User: The target is a DUF3077 domain-containing protein from Pseudomonas: MKQIVVPLSPAAMHRLDLDQCLPGDLEQCSLSAEHYQQLWDSGLIERLNRQLGCLIDEHEDASIQGAEALATAQALIEQTPLAPALKTSLLQLTTLARAKASGLFFYF

The starting design is an antibody Fv: VH: QVQLVQSGAEVKKPGASVKVSCKASGYTSIYAFMNWVRQAPRQGLEWMGMIAINNGQTRYAQKFKDRVTMTRDTSTSTVYMELSSLRSEDTAVYYCARSPNGNNPSYALDYWGQGTLVTVSS VL: DIVMTQTPLSLSVTPGQPASISCRSSESVQDPFGINFLYWYLHKPGQPPQLLIYLASNRASGVPDRFSGSGSGTDFTLKISRVEAEDVGVYYCMQDRNLRYTFGGGTKVEIK

Folding the sequences together gives this model.
Amino acid sequence: MKQIVVPLSPAAMHRLDLDQCLPGDLEQCSLSAEHYQQLWDSGLIERLNRQLGCLIDEHEDASIQGAEALATAQALIEQTPLAPALKTSLLQLTTLARAKASGLFFYF
Amino acid sequence: QVQLVQSGAEVKKPGASVKVSCKASGYTSIYAFMNWVRQAPRQGLEWMGMIAINNGQTRYAQKFKDRVTMTRDTSTSTVYMELSSLRSEDTAVYYCARSPNGNNPSYALDYWGQGTLVTVSS
Amino acid sequence: DIVMTQTPLSLSVTPGQPASISCRSSESVQDPFGINFLYWYLHKPGQPPQLLIYLASNRASGVPDRFSGSGSGTDFTLKISRVEAEDVGVYYCMQDRNLRYTFGGGTKVEIK
């Protein structure tokens, strides 16, 4: 299961790090095979990696945290042609991460 | 102005390991990558891998993935490349080179260290 | 890995004459936004490599305008309109399409 999540509190983020999340800790976007492939084919993941100095891939946990980094992520998502439902979900998740001073956590 | 200064030349025997350092000054962004590129005598440039300065994640070229380890020490702005199980064909000049975070214009490998000669001989 | 093939292996050029170096990739280095992640470097003896051209066609700072890059997708060219003595060295193309870099085999440029 491929997903991107936002922990909704500092305690939720800590529990996420320990693999001990409780109900209500996370907001998430679960990715269909088609949407997951589109993230790669669109160039979005590559641009996130380049601009934010990260190496999001299929085997290692990765995250985008911090106000500047999340603002950059939002701009990159806005610029990327994606299926409308996928783009809307990603923008909603990113807006939430910014509002909560949280992060986008990638489980690919 | 970014400057990359590498550790000095090394002479090693086959089977040993070598650890080369690359100290950055004028360093501007945690979103950069530090890369290692080598050139053996009469050979071309060969990318070995990179380390993300922000989080320490690494990506290695397939050829080296079982023998190379890259690390960083953020307190000293220094990146290290360690190559194990050395062979004579590992004799080369090893360069560190920076990839800045993407903005326009986007550069790759824009600043290079001076190079470190590693000689592997019996 | 994306394989980068350069031709020719070497050039011997009369000063003031043009030179042209070809680079071909085994897969497209163009992203969905039309950006070609293709770079040219000059490696002079005793110096580290120097970036000449970024993103296929943009000259790096301080690079003379006699150097130009062109191409798209899988087929790229570096041109030197008038070769000078200081242009001697080995020229490399490099791609970083997915933050996994590969270099061409190099083209040695010498003065005749």
């Amino acid at each position: 299961m491929k997903q991107i999540v936002v922990p909704l509190s500092p305690a939720a983020m800590h529990r996420l790090d320990l693999d001990q999340c409780l109900p209500g800790d996370l907001e998430q976007c679960s990715l269909s095979a088609e949407h997951y492939q589109q993230l790669w084919d669109s160039g979005l993941i590559e641009r996130l990696n380049r601009q934010l100095g990260c190496l999001i891939d299929e085997h290692e946990d990765a995250s985008i945290q911090g106000a500047e980094a999340l603002a950059t992520a939002q701009a990159l998502i806005e610029q990327t042609p994606l299926a409308p439902a996928l783009k809307t979900s990603l923008l909603q998740l990113t807006t939430l991460a910014r509002a909560k001073a949280s992060g986008l956590f990638f489980y690919f | 102005q970014v400057q990359l200064v590498q550790s000095g030349a090394e002479v090693k025997k086959p089977g040993a390991s070598v650890k080369v350092s690359c100290k950055a000054s004028g360093y501007t962004s945690i979103y950069a990558f530090m890369n290692w590129v080598r050139q053996a005598p009469r050979q071309g440039l060969e990318w070995m891998g990179m380390i993300a300065i922000n989080n320490g994640q690494t990506r290695y070229a397939q050829k080296f993935k079982d023998r190379v380890t890259m690390t960083r020490d953020t307190s000293t702005s220094t990146v290290y490349m360690e190559l194990s199980s050395l062979r004579s064909e590992d004799t080369a000049v090893y360069y560190c080179a920076r990839s800045p975070n993407g903005n326009n214009p986007s550069y790759a490998l824009d600043y290079w260290g001076q190079g470190t000669l590693v000689t592997v001989s019996s | 890995d994306i394989v980068m093939t350069q031709t020719p292996l070497s050039l011997s050029v009369t000063p003031g004459q043009p030179a042209s170096i070809s680079c071909r990739s085994s897969e497209s280095v163009q992203d969905p936004f039309g950006i070609n992640f293709l770079y040219w470097y000059l490696h002079k003896p005793g110096q580290p490599p120097q970036l000449l051209i970024y993103l296929a066609s943009n000259r790096a700072s301080g690079v003379p305008d006699r150097f130009s890059g062109s191409g798209s997708g899988t087929d790229f060219t570096l041109k030197i309109s008038r070769v000078e003595a200081e242009d001697v060295g080995v020229y490399y193309c490099m791609q970083d399409r997915n933050l996994r870099y590969t270099f061409g085999g190099g083209t040695k440029v010498e003065i005749k």

How does it sit on the target?

Model: All structures and binding effects here are computed, not measured, and numbering is sequential along each chain. VH covers target Leu52 and the following loop through Leu55. VL lies along the adjoining helix, where VL Asp96 and Arg97 form salt bridges with target Arg50 and Glu46, respectively.

User: VH Arg59 rests against target Leu55. Is Arg59His bad news for binding?

Model: Yes, predicted binding weakens, so the starting design remains the current lead. Histidine still touches target Leu55, and the contacts do not explain the loss.

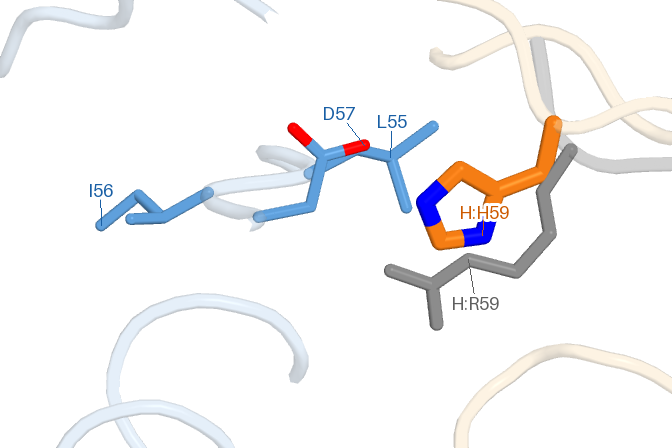
VH Arg59His, with the old side chain gray, the new one orange, and target Leu55, Ile56 and Asp57 blue. Only one of the repeated predictions is pictured each time, with dashes for its possible hydrogen bonds; the text goes by what most predictions agree on, which may be fewer bonds.

User: VH Gln57 touches target Leu55 and hydrogen-bonds to its backbone, while VL Phe37 lies against target Arg50. Is VH Gln57Lys/VL Phe37Thr harmful or helpful?

Model: Helpful, the predictions suggest, and both mutations carry forward. Lysine keeps the Leu55 contacts and adds a hydrogen bond to the backbone of target Asp61, while threonine only grazes Arg50. VH Asn55 gains a bond to the target Gly53 backbone and VL Phe33 reaches target Gly43, though VH Phe33 leaves target Cys54. Lysine's longer reach may help, but this trial cannot separate the mutations.

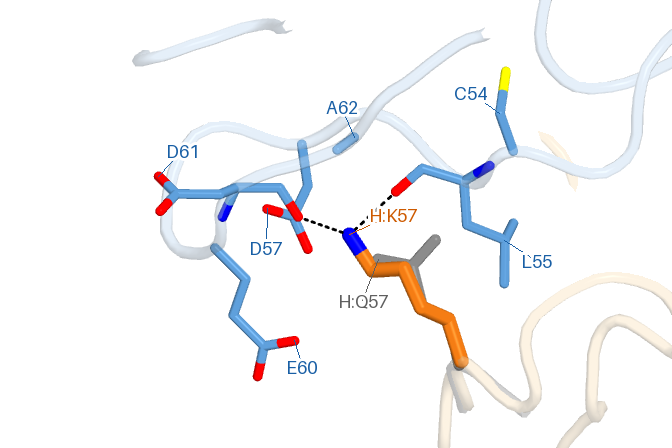
VH Gln57Lys near target Leu55, Glu60 and Asp61.

User: VL Asn98 hydrogen-bonds through its backbone to target Glu46. Is the Asn98Gly variant a tighter or looser binder than the current lead?

Model: Neither; predicted affinity is about the same, and asparagine stays. Glycine makes the same bond, probably because it requires no side chain.

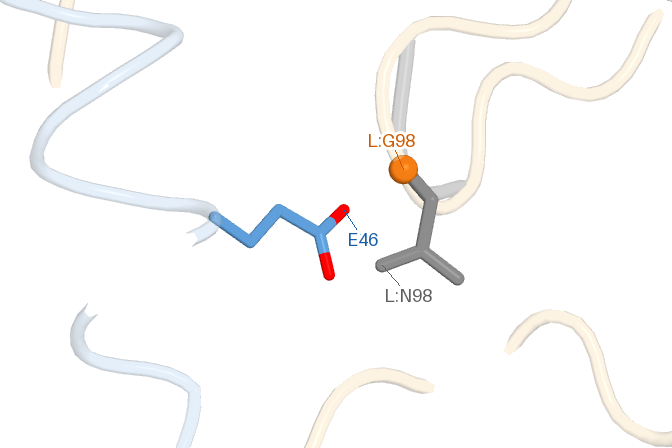
VL Asn98Gly beside target Glu46.

User: VH Asn54 only brushes target Leu52 and Gly53. Is Asn54Val harmful or helpful to the complex?

Model: Helpful, as modelled, and it joins the current lead. Valine settles against target Gly53. A compact nonpolar group plausibly fits the backbone surface that glycine leaves exposed better than a polar amide does.

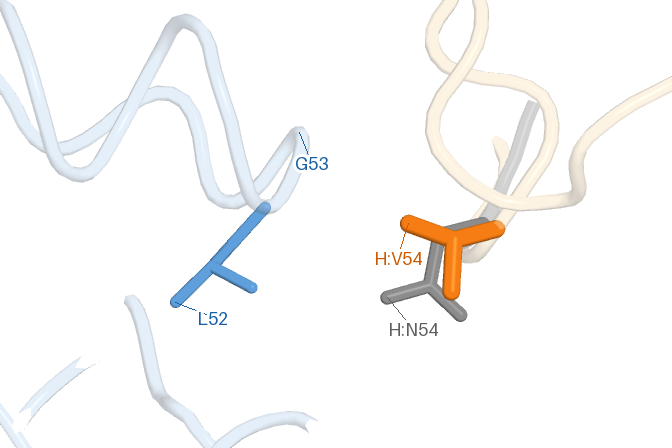
VH Asn54Val with target Leu52 and Gly53.

User: VH Phe33 lies on target Gly53 and Leu55. True or false: Phe33Val would favor binding.

Model: False; it is predicted to disfavor binding, so phenylalanine stays. Valine touches both residues, but its neighbors rearrange: VH Ala52, Val54 and Asn55 lose target Gly53, VH Met50 and Ala52 meet target Leu55, and VH Asn55 bonds to the target Cys54 backbone. A short, branched side chain may fill this space poorly.

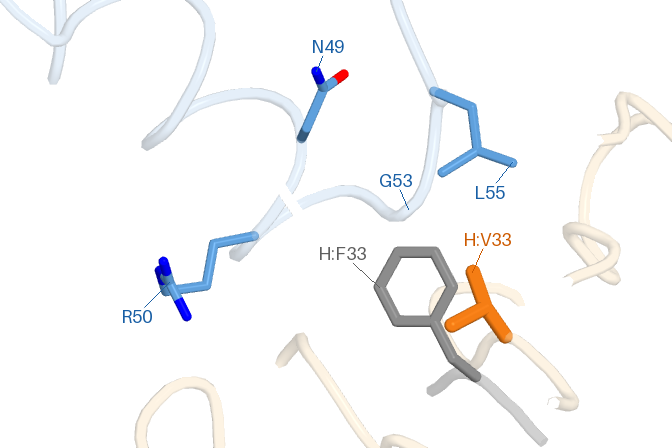
VH Phe33Val among target Asn49, Arg50, Gly53 and Leu55.

User: On the other chain, VL Phe33 sits against target Gly43 and Arg47. Is VL Phe33Leu bad news for binding?

Model: Yes, the predicted loss is large, and the mutation is dropped. Leucine loses Gly43 and scarcely reaches Arg47, although VL Pro32 picks up target Asp41. The flat ring probably covers the helix surface beside the glycine in a way leucine cannot.

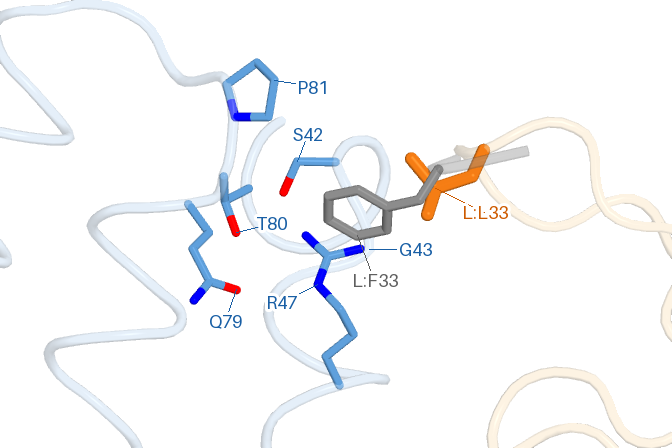
VL Phe33Leu near target Ser42, Gly43 and Arg47.

User: VL Leu99 nestles against target Asn49 and Arg50. Is Leu99Tyr harmful or helpful?

Model: Very harmful, by prediction, so leucine stays. Tyrosine cannot be placed reliably, which leaves its contacts unknown. It may be too bulky for this spot, but that is a guess.

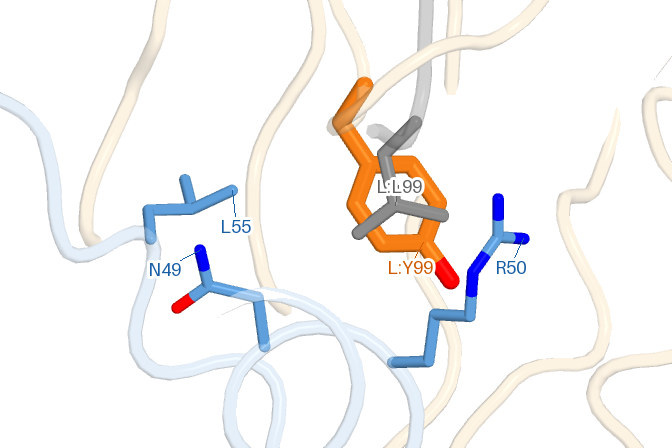
VL Leu99Tyr with target Asn49, Arg50 and Leu55.

User: VL Arg97 forms a salt bridge with target Glu46. Does Arg97Tyr give a tighter or looser binder than the current lead?

Model: Far looser, as computed, and arginine is retained. Tyrosine only skims target Glu46 and Arg50. The likely cost is the lost charge pair, which a neutral ring cannot replace.

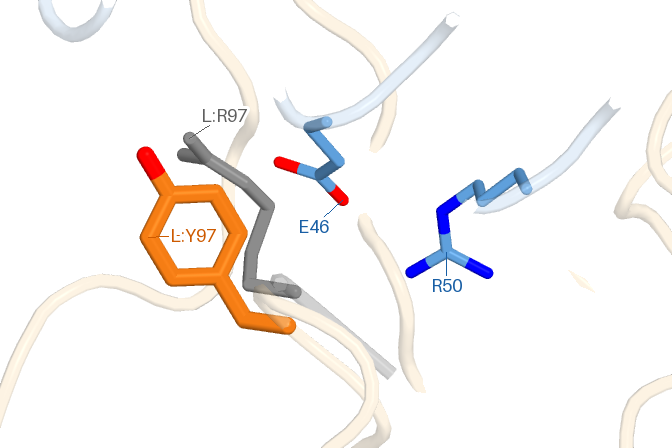
VL Arg97Tyr beside target Glu46 and Arg50.

User: VH Asn101 makes only glancing contact with target Arg50 and Gln51. Is Asn101Gly harmful or helpful to the complex?

Model: Helpful, according to the prediction, and this variant becomes the current lead. Glycine itself hardly touches the target either, but VH Gly102 gains a backbone-to-backbone hydrogen bond with target Gln51. VH Pro105 also settles on Gln51, and VH Ala52 on target Leu55. Glycine's small size and backbone freedom probably let CDR-H3 fit more closely around the end of the helix.

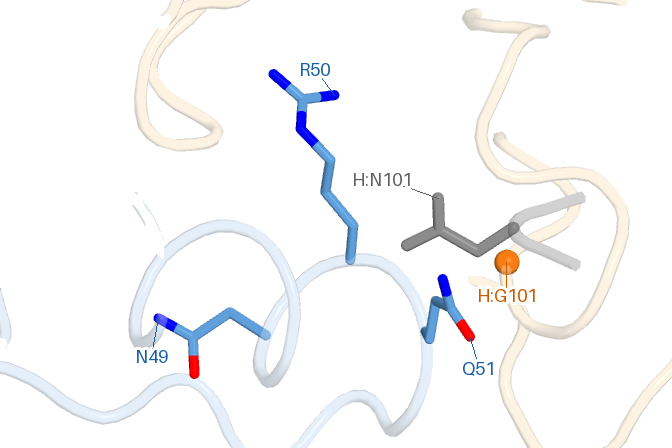
VH Asn101Gly near target Asn49, Arg50 and Gln51.

User: VH Gly101 now grazes target Arg50 and Gln51, and VH Gly102 makes that backbone bond. True or false: Gly101Asn/Gly102Pro would favor binding.

Model: False; modelled binding weakens, and both glycines stay. Neither new residue keeps a stable hold on the target, and VH Phe33 loses target Arg50. Proline stiffens the backbone and lacks an amide hydrogen, which could matter, but restoring asparagine also undoes the previous gain, so proline's share is unclear.

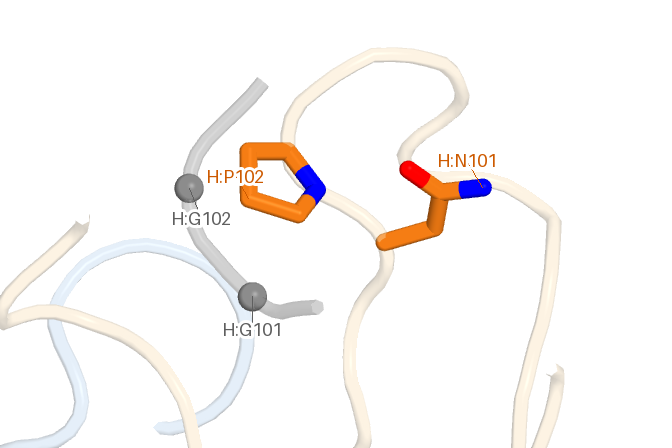
VH Gly101Asn/Gly102Pro, with the old binder laid onto the new pose.

User: In the current lead, VH Lys57 touches target Leu55, bonds to the backbones of Leu55 and Asp61, and forms a salt bridge with target Glu60. Is Lys57Ile bad news?

Model: Yes, predicted binding falls sharply, so lysine stays. Isoleucine keeps only the nonpolar contact with Leu55. This suggests that the charged tip matters greatly against this acidic loop, where it can both donate hydrogen bonds and pair with a carboxylate.

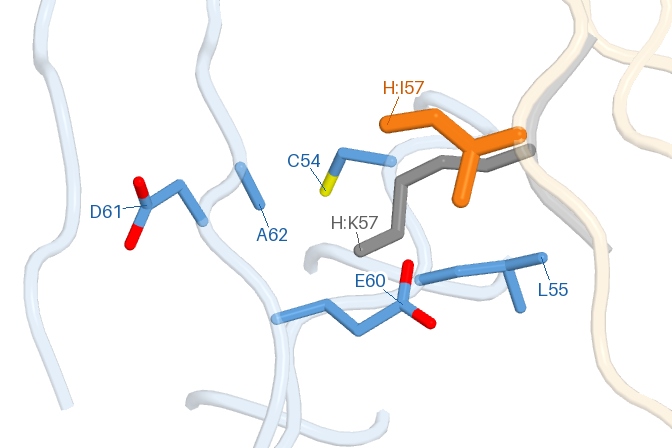
VH Lys57Ile with target Leu55, Glu60 and Asp61.

User: VH Phe33 now contacts target Arg50, Gly53 and Leu55. Is Phe33Gln harmful or helpful?

Model: Neither, going by the prediction, and the current lead is unchanged. Glutamine lightly touches target Asn49, Arg50 and Gly53. As with valine, VH Ala52, Val54 and Asn55 lose Gly53 while VH Met50 gains target Leu55. Here, though, VH Tyr31 also touches and hydrogen-bonds to target Glu68, which may compensate. The ring itself seems dispensable.

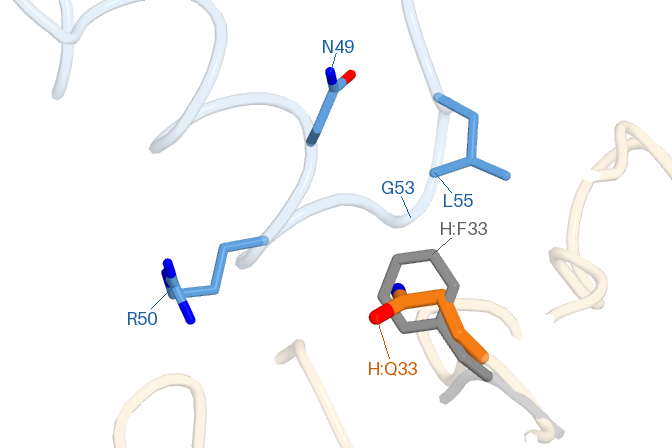
VH Phe33Gln among target Asn49, Arg50, Gly53 and Leu55.

User: VH Tyr31 leans on target Leu52. Is the Tyr31Ala variant tighter or looser than the current lead?

Model: It is expected to be looser, so tyrosine is kept. Alanine still touches Leu52, but nearby contacts shift, with VH Ala52 and Val54 leaving target Gly53 and VH Phe33 trading target Arg50 for Asn49. The larger side chain may cover the leucine better and steady the neighboring loop.

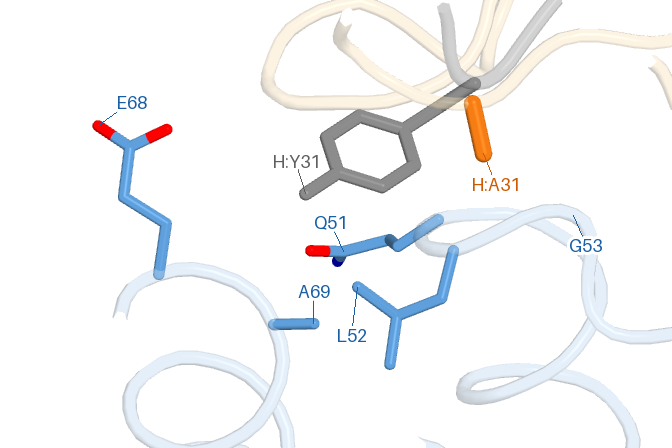
VH Tyr31Ala near target Leu52, Gly53 and Glu68.

User: VH Gly101 has just its faint contact with target Arg50 and Gln51. Is Gly101Gln harmful or helpful to the complex?

Model: Harmful, by a wide computed margin, and glycine stays. Glutamine lies against target Gln51 and bonds to its backbone. However, VH Ala52 loses target Leu55, VH Val54 loses target Gly53, and VH Lys57 loses its bond to the Leu55 backbone. Making room for a side chain here seems to pull CDR-H2 out of place, outweighing the local gain.

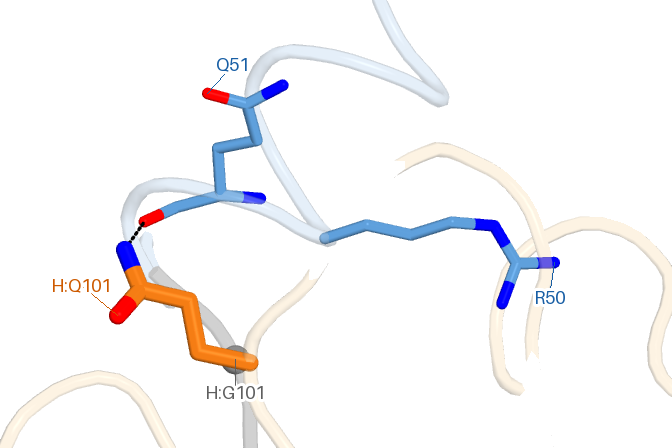
VH Gly101Gln beside target Arg50 and Gln51.

User: VH Gly101 skims target Arg50 and Gln51, while VL Leu99 rests on target Asn49 and Arg50. True or false: VH Gly101Glu/VL Leu99Thr would favor binding.

Model: False; the pair is predicted to weaken binding and is not kept. Glutamate only brushes Arg50 and Gln51, and threonine touches target Leu55 in place of Asn49 and Arg50. The contacts that arrived with glycine, made by VH Ala52, Gly102 and Pro105, disappear. That fits a preference for glycine, although either mutation could contribute.

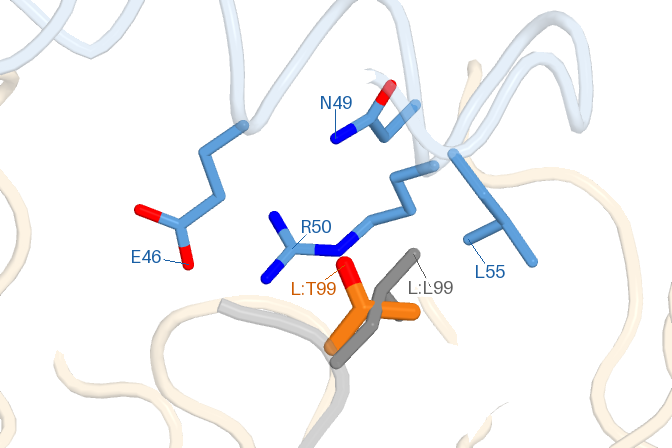
VL Leu99Thr with target Glu46, Asn49, Arg50 and Leu55.

User: Which design comes out best overall?

Model: The one carrying VH Asn54Val/Gln57Lys/Asn101Gly and VL Phe37Thr. It is predicted to bind far better than the start, with a confidently modelled interface. Its sequence is: VH: QVQLVQSGAEVKKPGASVKVSCKASGYTSIYAFMNWVRQAPRQGLEWMGMIAIVNGKTRYAQKFKDRVTMTRDTSTSTVYMELSSLRSEDTAVYYCARSPGGNNPSYALDYWGQGTLVTVSS VL: DIVMTQTPLSLSVTPGQPASISCRSSESVQDPFGINTLYWYLHKPGQPPQLLIYLASNRASGVPDRFSGSGSGTDFTLKISRVEAEDVGVYYCMQDRNLRYTFGGGTKVEIK

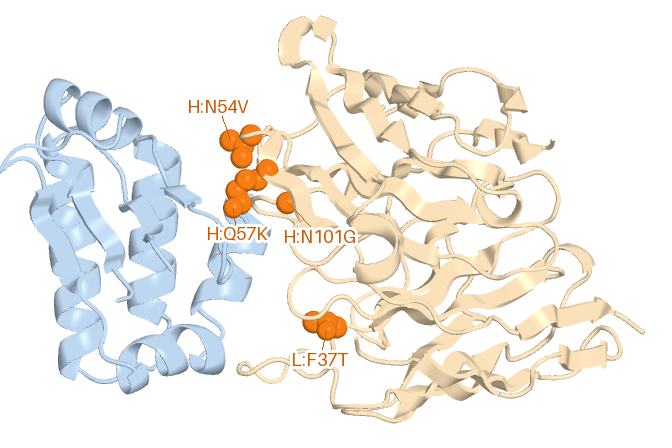
The whole final complex, with the target pale blue, the binder pale orange, and side chains that differ from the start as orange spheres.

User: What does this target want from a binder?

Model: The predictions favor positive charges facing its acidic residues: lysine at VH 57 for target Glu60 and the nearby backbone, and arginine at VL 97 for target Glu46. Along the helix they favor an aromatic ring at VL 33 and leucine at VL 99. VL Asp96 pairs with target Arg50, though no trial tests it.

Around target Leu52 and Gly53, they favor tyrosine at VH 31 and a compact nonpolar valine at VH 54, while VH 33 accepts phenylalanine or glutamine. Glycine at VH 101 appears to let the VH Gly102 backbone meet target Gln51.

They argue against removing those positive charges, shrinking VL Phe33 or VH Tyr31, and placing tyrosine at VL 99, valine at VH 33 or histidine at VH 59. They also disfavor the side chains tried at VH 101, even one that makes new contacts of its own.